The target is a Nif11 domain-containing protein from Cyanophyceae: MLSKSVRAFNDRVAASVELQTKLRAVTSPIDFLALAKSEGLDLSGEDFQMMVQEAYQQWLERLDPKMREFFSRVRSTKELDDRLKVCQSSTDAIALARECGVELSEDDLQQAAMVAEAIPGFSFEKLWFRRLGSID

The starting design is a 77-residue minibinder: SIREKLKDALIFAEIYSKSEDLDQLESYRDDALEYLNNLKKEIEKLEENREELLKEHDRYFKRVMGLFDEAIKRKSQ

Modelled complex:
């Protein structure tokens, strides 16, 4: 469960175009933590881990069953997770899925990316999809 | 500023090198490495204080990566 301070920060993000813009420029959890601190949120390691886990679970729950199963399996297997992390394009992700017996399309990845962007706050899923270029 | 970003990386390492999950440790180490490498590129473009900041970066880099490497070694045993 997210702390009251984290929830208040997420509400502020939802209400502030300036903060949303700064968050879109974040490319590292280190930059996020610094931004949060400048906004009055001094996150403990435990709070940050809960925040990113909650964001992941919210994202995962909102995916269609095919995408949910794919990401859940890949993220729970170290070898596959390591390969997912180094994907540089949707083509890389589609090839990895095929090796796992899952047929993904570019549209599937765009939908998953839009689900991630719709969840307020910071998440590693947003950073990953932004790197792939799946967000238009 | 550059010095604030170096301190941010150390704070991150002090907190997240204590993760119990080896996969998380390796991922956080990669995040810190990428951050510090990008920051070094920023320092190398500076006209003033470049040498001083590169020495400071080297000190922070060694400490940050040392925290993660030590933690990973302990979890790998």
């Amino acid at each position: 469960m997210l702390s009251k301070s984290v929830r208040a920060f997420n509400d502020r993000v939802a209400a502030s175009v300036e903060l949303q813009t700064k968050l879109r420029a974040v490319t590292s959890p280190i930059d996020f933590l610094a931004l949060a601190k400048s906004e009055g949120l001094d996150l403990s390691g435990e709070d940050f881990q809960m925040m990113v886990q909650e964001a992941y679970q919210q994202w995962l729950e909102r995916l269609d069953p095919k995408m949910r199963e794919f990401f859940s399996r890949v993220r729970s297997t170290k070898e596959l997770d390591d390969r997912l992390k180094v994907c540089q394009s949707s083509t890389d992700a589609i090839a990895l899925a095929r090796e796992c017996g899952v047929e993904l399309s570019e549209d599937d990845l765009q939908q998953a990316a839009m689900v991630a962007e719709a969840i307020p706050g910071f998440s590693f899923e947003k950073l990953w999809f932004r790197r792939l270029g799946s967000i238009d | 500023s550059i010095r604030e970003k170096l301190k941010d990386a150390l704070i991150f390492a002090e907190i997240y090198s204590k993760s119990e999950d080896l996969d998380q440790l390796e991922s956080y180490r990669d995040d810190a490495l990428e951050y510090l490498n990008n920051l070094k590129k920023e320092i190398e473009k500076l006209e003033e204080n470049r040498e001083e900041l590169l020495k400071e970066h080297d000190r922070y880099f060694k400490r940050v990566m040392g925290l993660f490497d030590e933690a990973i070694k302990r979890k790998s045993q």

The site centres on the target's hydrophobic Pro29, Ile30, Leu33 and Phe48, with charged residues such as Asp42 and Lys78 farther out. The binder's first helix brings Phe12 and Tyr16 to this surface, and its second brings Asp23, Glu26, Asp31 and Tyr35. All structures and binding effects here are computed, not measured. Each mutant is built from, and compared with, the best design so far, the incumbent.

What happens with A9L and Y28F, when the binder's Ala9 only grazes target Ile30, and Tyr28 grazes target Gln49 and Phe124? Predicted binding is weaker. Leu9 rests on Ile30 and Phe28 on Phe124, so the contacts do not explain the loss.

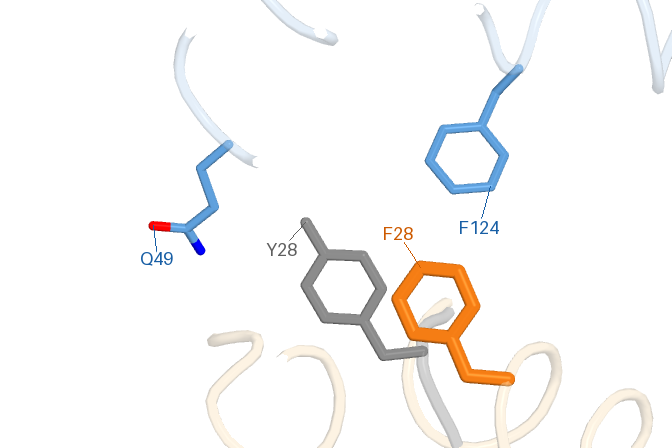
Y28F near target Gln49 and Phe124, with the old side chain gray, the new orange and target residues blue. Each close-up shows one of several predicted models, with close polar atoms joined by dashes; the description keeps to bonds found in a majority of the models.

What does F12K do, given that binder Phe12 lies against target Pro29, Ile30 and Leu33? It brings a predicted loss. The lysine cannot be placed reliably, and a charge probably suits this nonpolar patch poorly.

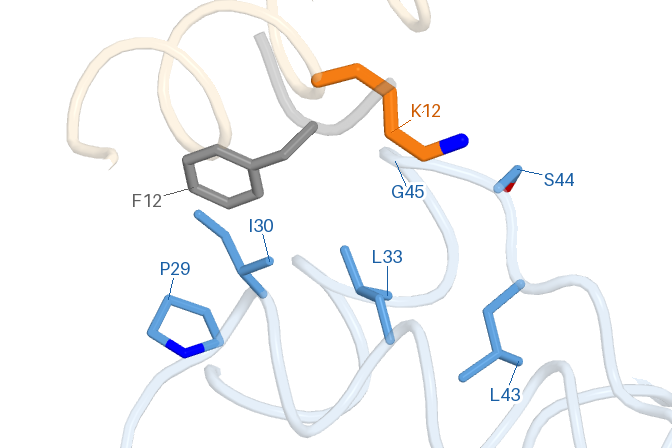
F12K with target Pro29, Ile30 and Leu33.

How about D8L with D23V? Binder Asp8 skims target Ile30 and Ala34, while Asp23 forms a salt bridge with target Lys78. The predicted loss is large. No dependable binding geometry emerges; removing the bridge may contribute, but the replacements cannot be separated.

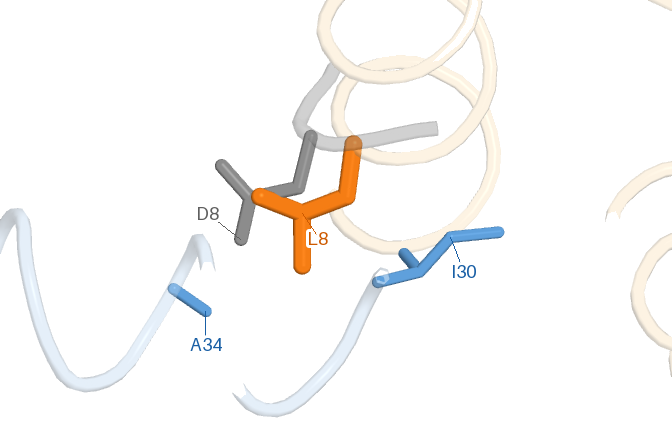
D8L beside target Ile30 and Ala34.

What follows from I15K, where the first helix's Ile15 hardly reaches target Gly45? A predicted gain makes this mutant the incumbent. Lys15 forms a salt bridge with target Asp42 and a hydrogen bond to the backbone of target Leu43, which probably explains the benefit. Elsewhere, binder Gln24 gains a hydrogen bond to target Gln49, and Asp23 loses its bridge.

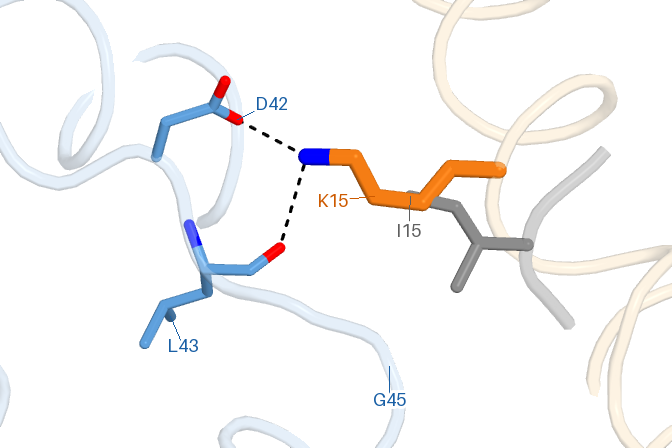
I15K with target Asp42, Leu43 and Gly45.

Suppose K15H changes that bridging lysine while Y35L replaces the ring lying on target Ser28 and Ile30: what then? Predicted binding is much weaker. The modelled arrangement is uncertain, and either shorter side chain might fail to reach its partners.

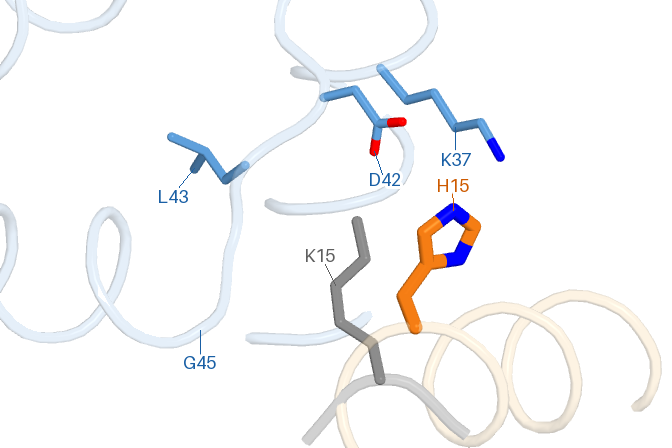
K15H near target Lys37, Asp42 and Leu43.

Where do K15V and D30P lead, when binder Lys15 pairs with target Asp42 and binder Asp30 with target Lys85? They lead to a predicted loss. Neither new residue keeps a lasting contact with the target. Both missing salt bridges could matter, and proline may also distort the second helix.

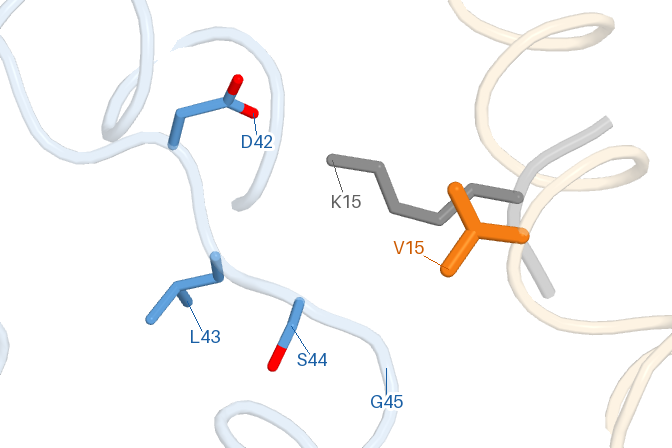
K15V beside target Asp42, Leu43 and Ser44.

What comes of F12I with K15L, changing both the ring on target Ile30 and Leu33 and the lysine at target Asp42 and Leu43? There is a large predicted loss, with no trustworthy placement. Poorer hydrophobic fit and the missing charge are both plausible causes.

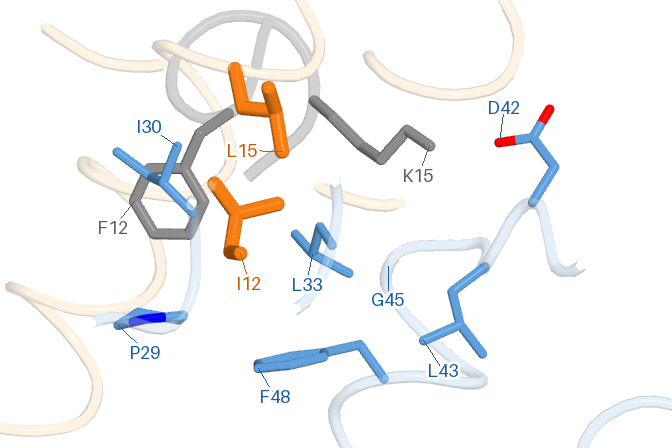
F12I and K15L with target Ile30, Leu33 and Asp42.

And Y35L by itself, at the binder's contact with target Ser28 and Ile30? Predicted binding is far weaker, so this replacement could alone account for the earlier result with K15H. Leucine's position is unresolved, but it presumably cannot match tyrosine's broad ring or its hydroxyl.

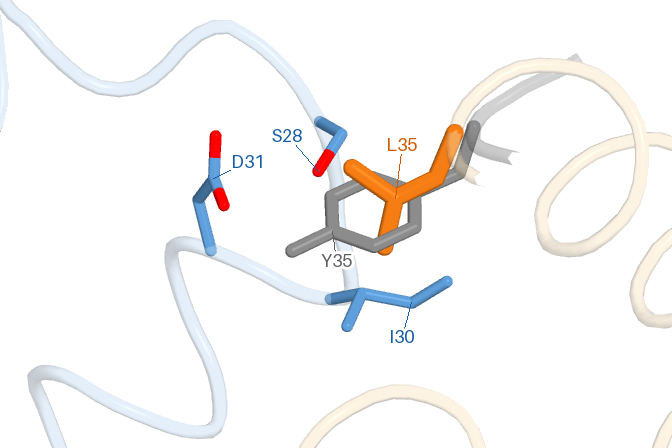
Y35L near target Ser28, Ile30 and Asp31.

How does the second helix take D31R and A32E? Its Asp31 sits against target Pro29, and its Ala32 brushes target Ile30. The result is a large predicted loss. The complex is not reliably modelled, though two longer, charged side chains may crowd the hydrophobic patch.

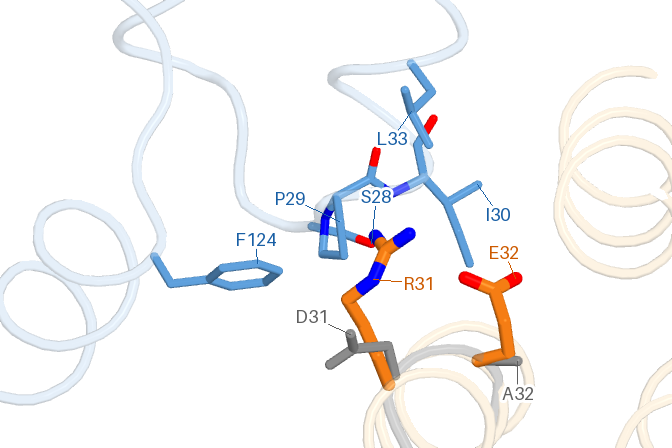
D31R and A32E overlaid on the incumbent's pose, near target Pro29 and Ile30.

What should we expect from D8K with Y16V? Binder Asp8 skims target Ile30 and Ala34, while Tyr16 lies against target Leu33, Ser44, Gly45 and Phe48 and hydrogen-bonds to the Leu43 backbone. Predicted binding is much stronger, and both replacements pass into the new incumbent. Lys8 rests on Ala34, and Val16 only grazes Gly45 and Phe48. Meanwhile binder Phe12 gains contact with target Pro29, Tyr28 settles on target Phe124, and Ser19 hydrogen-bonds to target Gln49. Perhaps a smaller residue 16 lets the binder seat better, although this mutant alone cannot divide the credit.

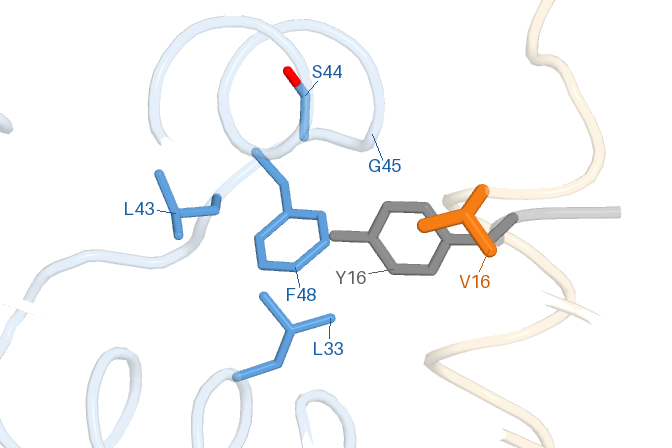
Y16V with target Leu33, Gly45 and Phe48.

What do D23W and D31V bring, with binder Asp23 now scarcely meeting target Lys78 and binder Asp31 on target Pro29? Predicted binding is about the same, and the incumbent stays. Trp23 spreads over target Arg75 through Lys78 and hydrogen-bonds to Asp81, while Val31 keeps the Pro29 contact. The added contacts yield no evident net benefit.

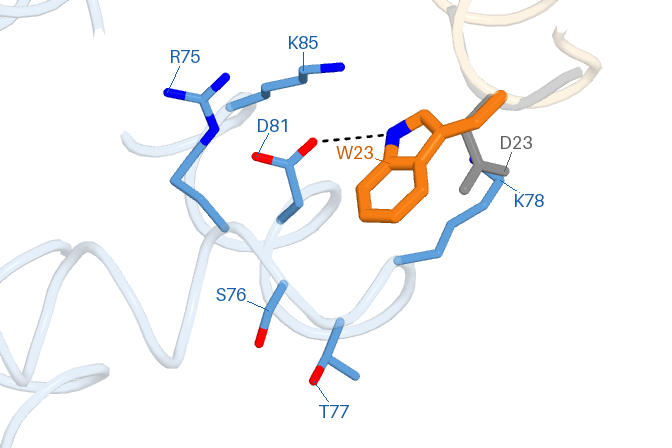
D23W near target Arg75, Lys78 and Asp81.

What if K15I now restores isoleucine in place of the lysine bonded to target Asp42 and Leu43? Predicted binding weakens. Ile15 lies on target Leu33 and Ser44, and binder Ile11 meets target Lys37, but binder Glu26 loses its salt bridge to target Lys78. The new packing apparently does not repay the lost polar interactions.

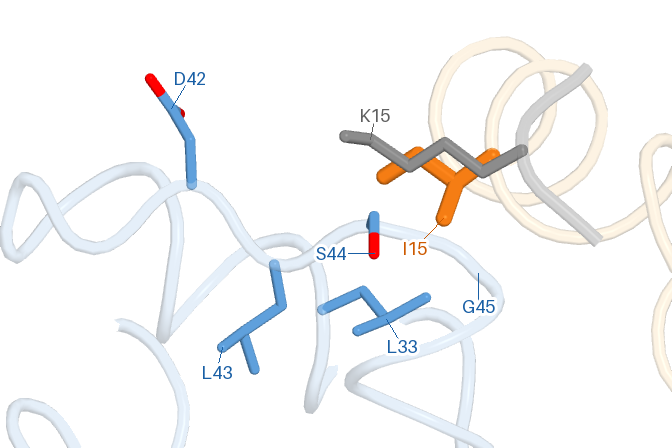
K15I with target Leu33, Asp42 and Ser44.

How does D23Y fare, replacing the aspartate at the fringe of target Lys78? The prediction is essentially unchanged, and the replacement is not kept. Tyr23 contacts target Lys78 and hydrogen-bonds to Asp81, suggesting again that this edge accepts a ring without rewarding it.

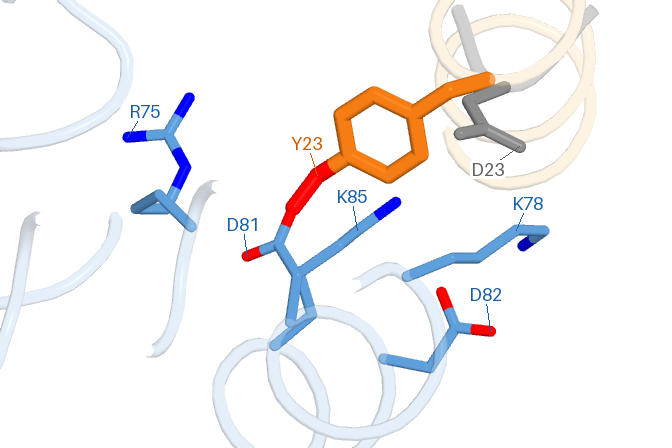
D23Y beside target Lys78 and Asp81.

What about F12H, which offers a different ring to target Pro29, Ile30 and Leu33? A large predicted loss follows, without a dependable structure. Histidine is smaller and more polar than phenylalanine, and likely covers the patch poorly.

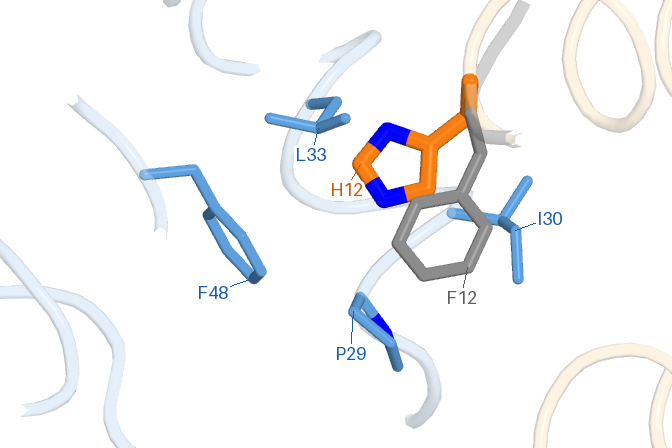
F12H overlaid on the incumbent's pose, near target Pro29, Ile30 and Leu33.

And F12M, which offers those same three target residues a flexible, nonpolar chain? Predicted binding is again much weaker. Methionine finds no clear placement, which suggests that phenylalanine's flat, rigid shape matters as well as its hydrophobicity.

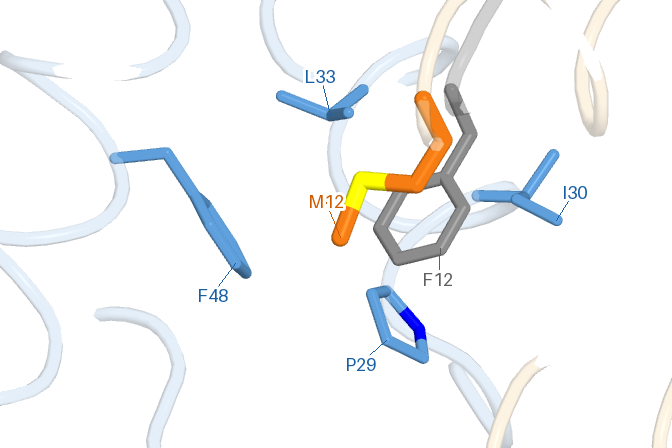
F12M with target Pro29, Ile30 and Leu33.

What happens when K15N puts a neutral amide in place of the lysine reaching target Asp42 and Leu43? The predicted loss is large. Asn15 merely brushes target Leu33, Leu43 and Gly45, and seems to supply neither lysine's reach and charge nor isoleucine's partly compensating packing.

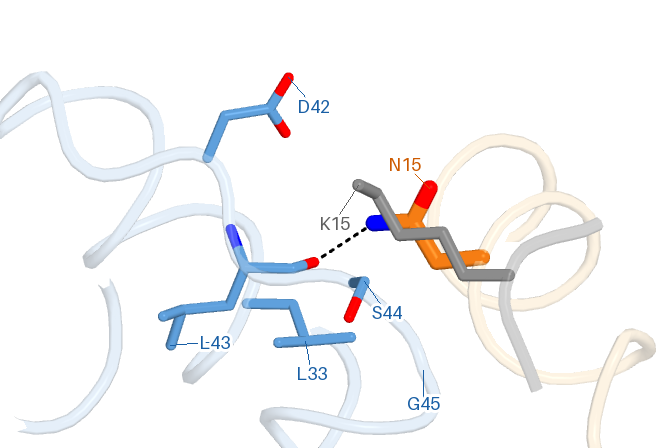
K15N near target Leu33, Asp42 and Leu43.

How do K15I and E26K behave together, replacing the binder's salt-bridge partners for target Asp42 and Lys78? Predicted binding is weaker. Ile15 again lies on target Leu33 and Ser44, and Lys26 holds no stable contact. Binder Lys8 bridges to target Asp31 and Ile11 meets target Lys37, while binder Tyr28 and Tyr35 lose their packing on target Phe124 and Asp31, respectively. Since K15I alone also loses ground, the cost of E26K is unclear.

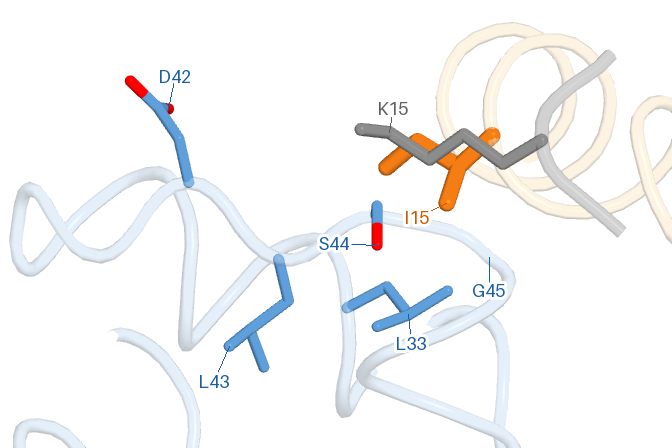
K15I beside target Leu33, Asp42 and Ser44.

What does K8D do, returning aspartate to the position resting on target Ala34? Predicted binding holds about level, and the incumbent keeps Lys8. Asp8 also rests on Ala34, though binder Ser19 loses its hydrogen bond to target Gln49. Because this mutant retains Val16, it points to Y16V as the main source of the earlier large predicted gain.

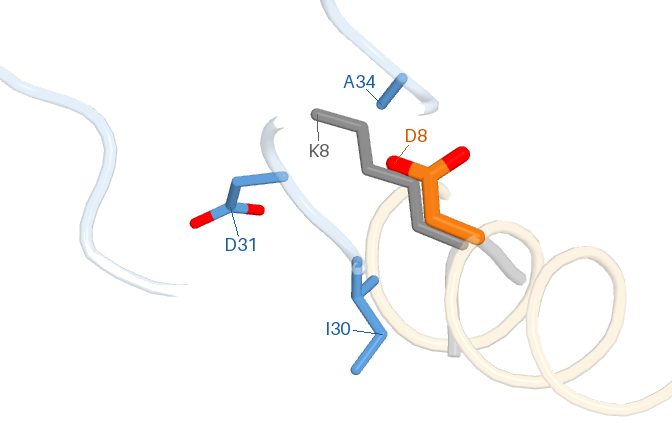
K8D with target Ile30, Asp31 and Ala34.

What results from A9F with D21E, where binder Ala9 lightly touches target Ile30 and the binder's loop residue Asp21 grazes target Gln49? Predicted binding falls steeply. Neither new side chain can be located with confidence; a bulky residue 9 may crowd Ile30, but its effect is not isolated.

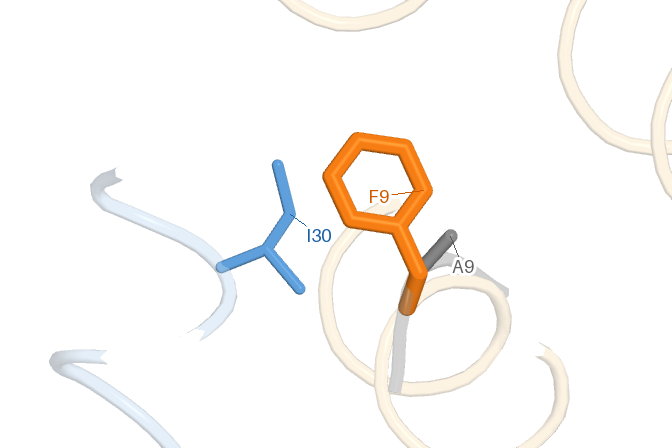
A9F overlaid on the incumbent's pose, beside target Ile30.

The best design carries D8K, I15K and Y16V, with a confidently modelled interface and much stronger predicted binding than the start: SIREKLKKALIFAEKVSKSEDLDQLESYRDDALEYLNNLKKEIEKLEENREELLKEHDRYFKRVMGLFDEAIKRKSQ

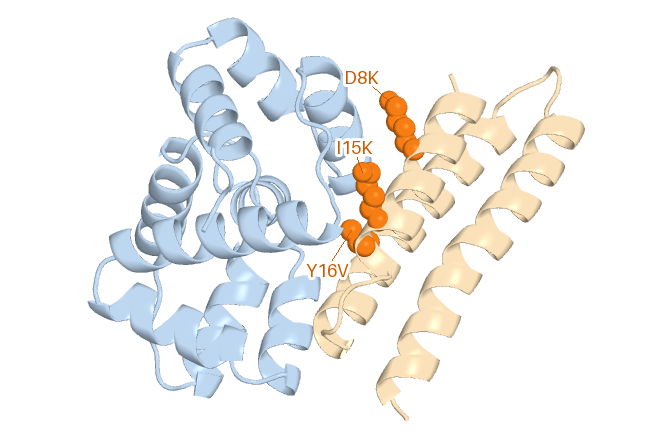
The final complex, with the target pale blue, the binder pale orange and side chains changed from the start as orange spheres.

So what does this target want? The predictions favor two aromatic anchors on the binder: Phe12 over target Pro29, Ile30 and Leu33, and Tyr35 against target Ser28, Ile30 and Asp31. They favor a long, positive side chain at position 15, where lysine reaches target Asp42 and the Leu43 backbone, and a compact valine over tyrosine at 16. Binder Ser19, Glu26, Tyr28 and Asp31 add supporting contacts with target Gln49, Lys78, Phe124 and Pro29, respectively, though their separate worth is untested. Position 8 accepts either charge, and aromatic rings at 23 add contacts without a predicted gain.

The predictions disfavor lysine, histidine or methionine at binder position 12, isoleucine or asparagine at 15, and leucine at 35. Larger residues at 9, or long charged ones at 31 and 32, also look risky, although that evidence comes only from paired replacements.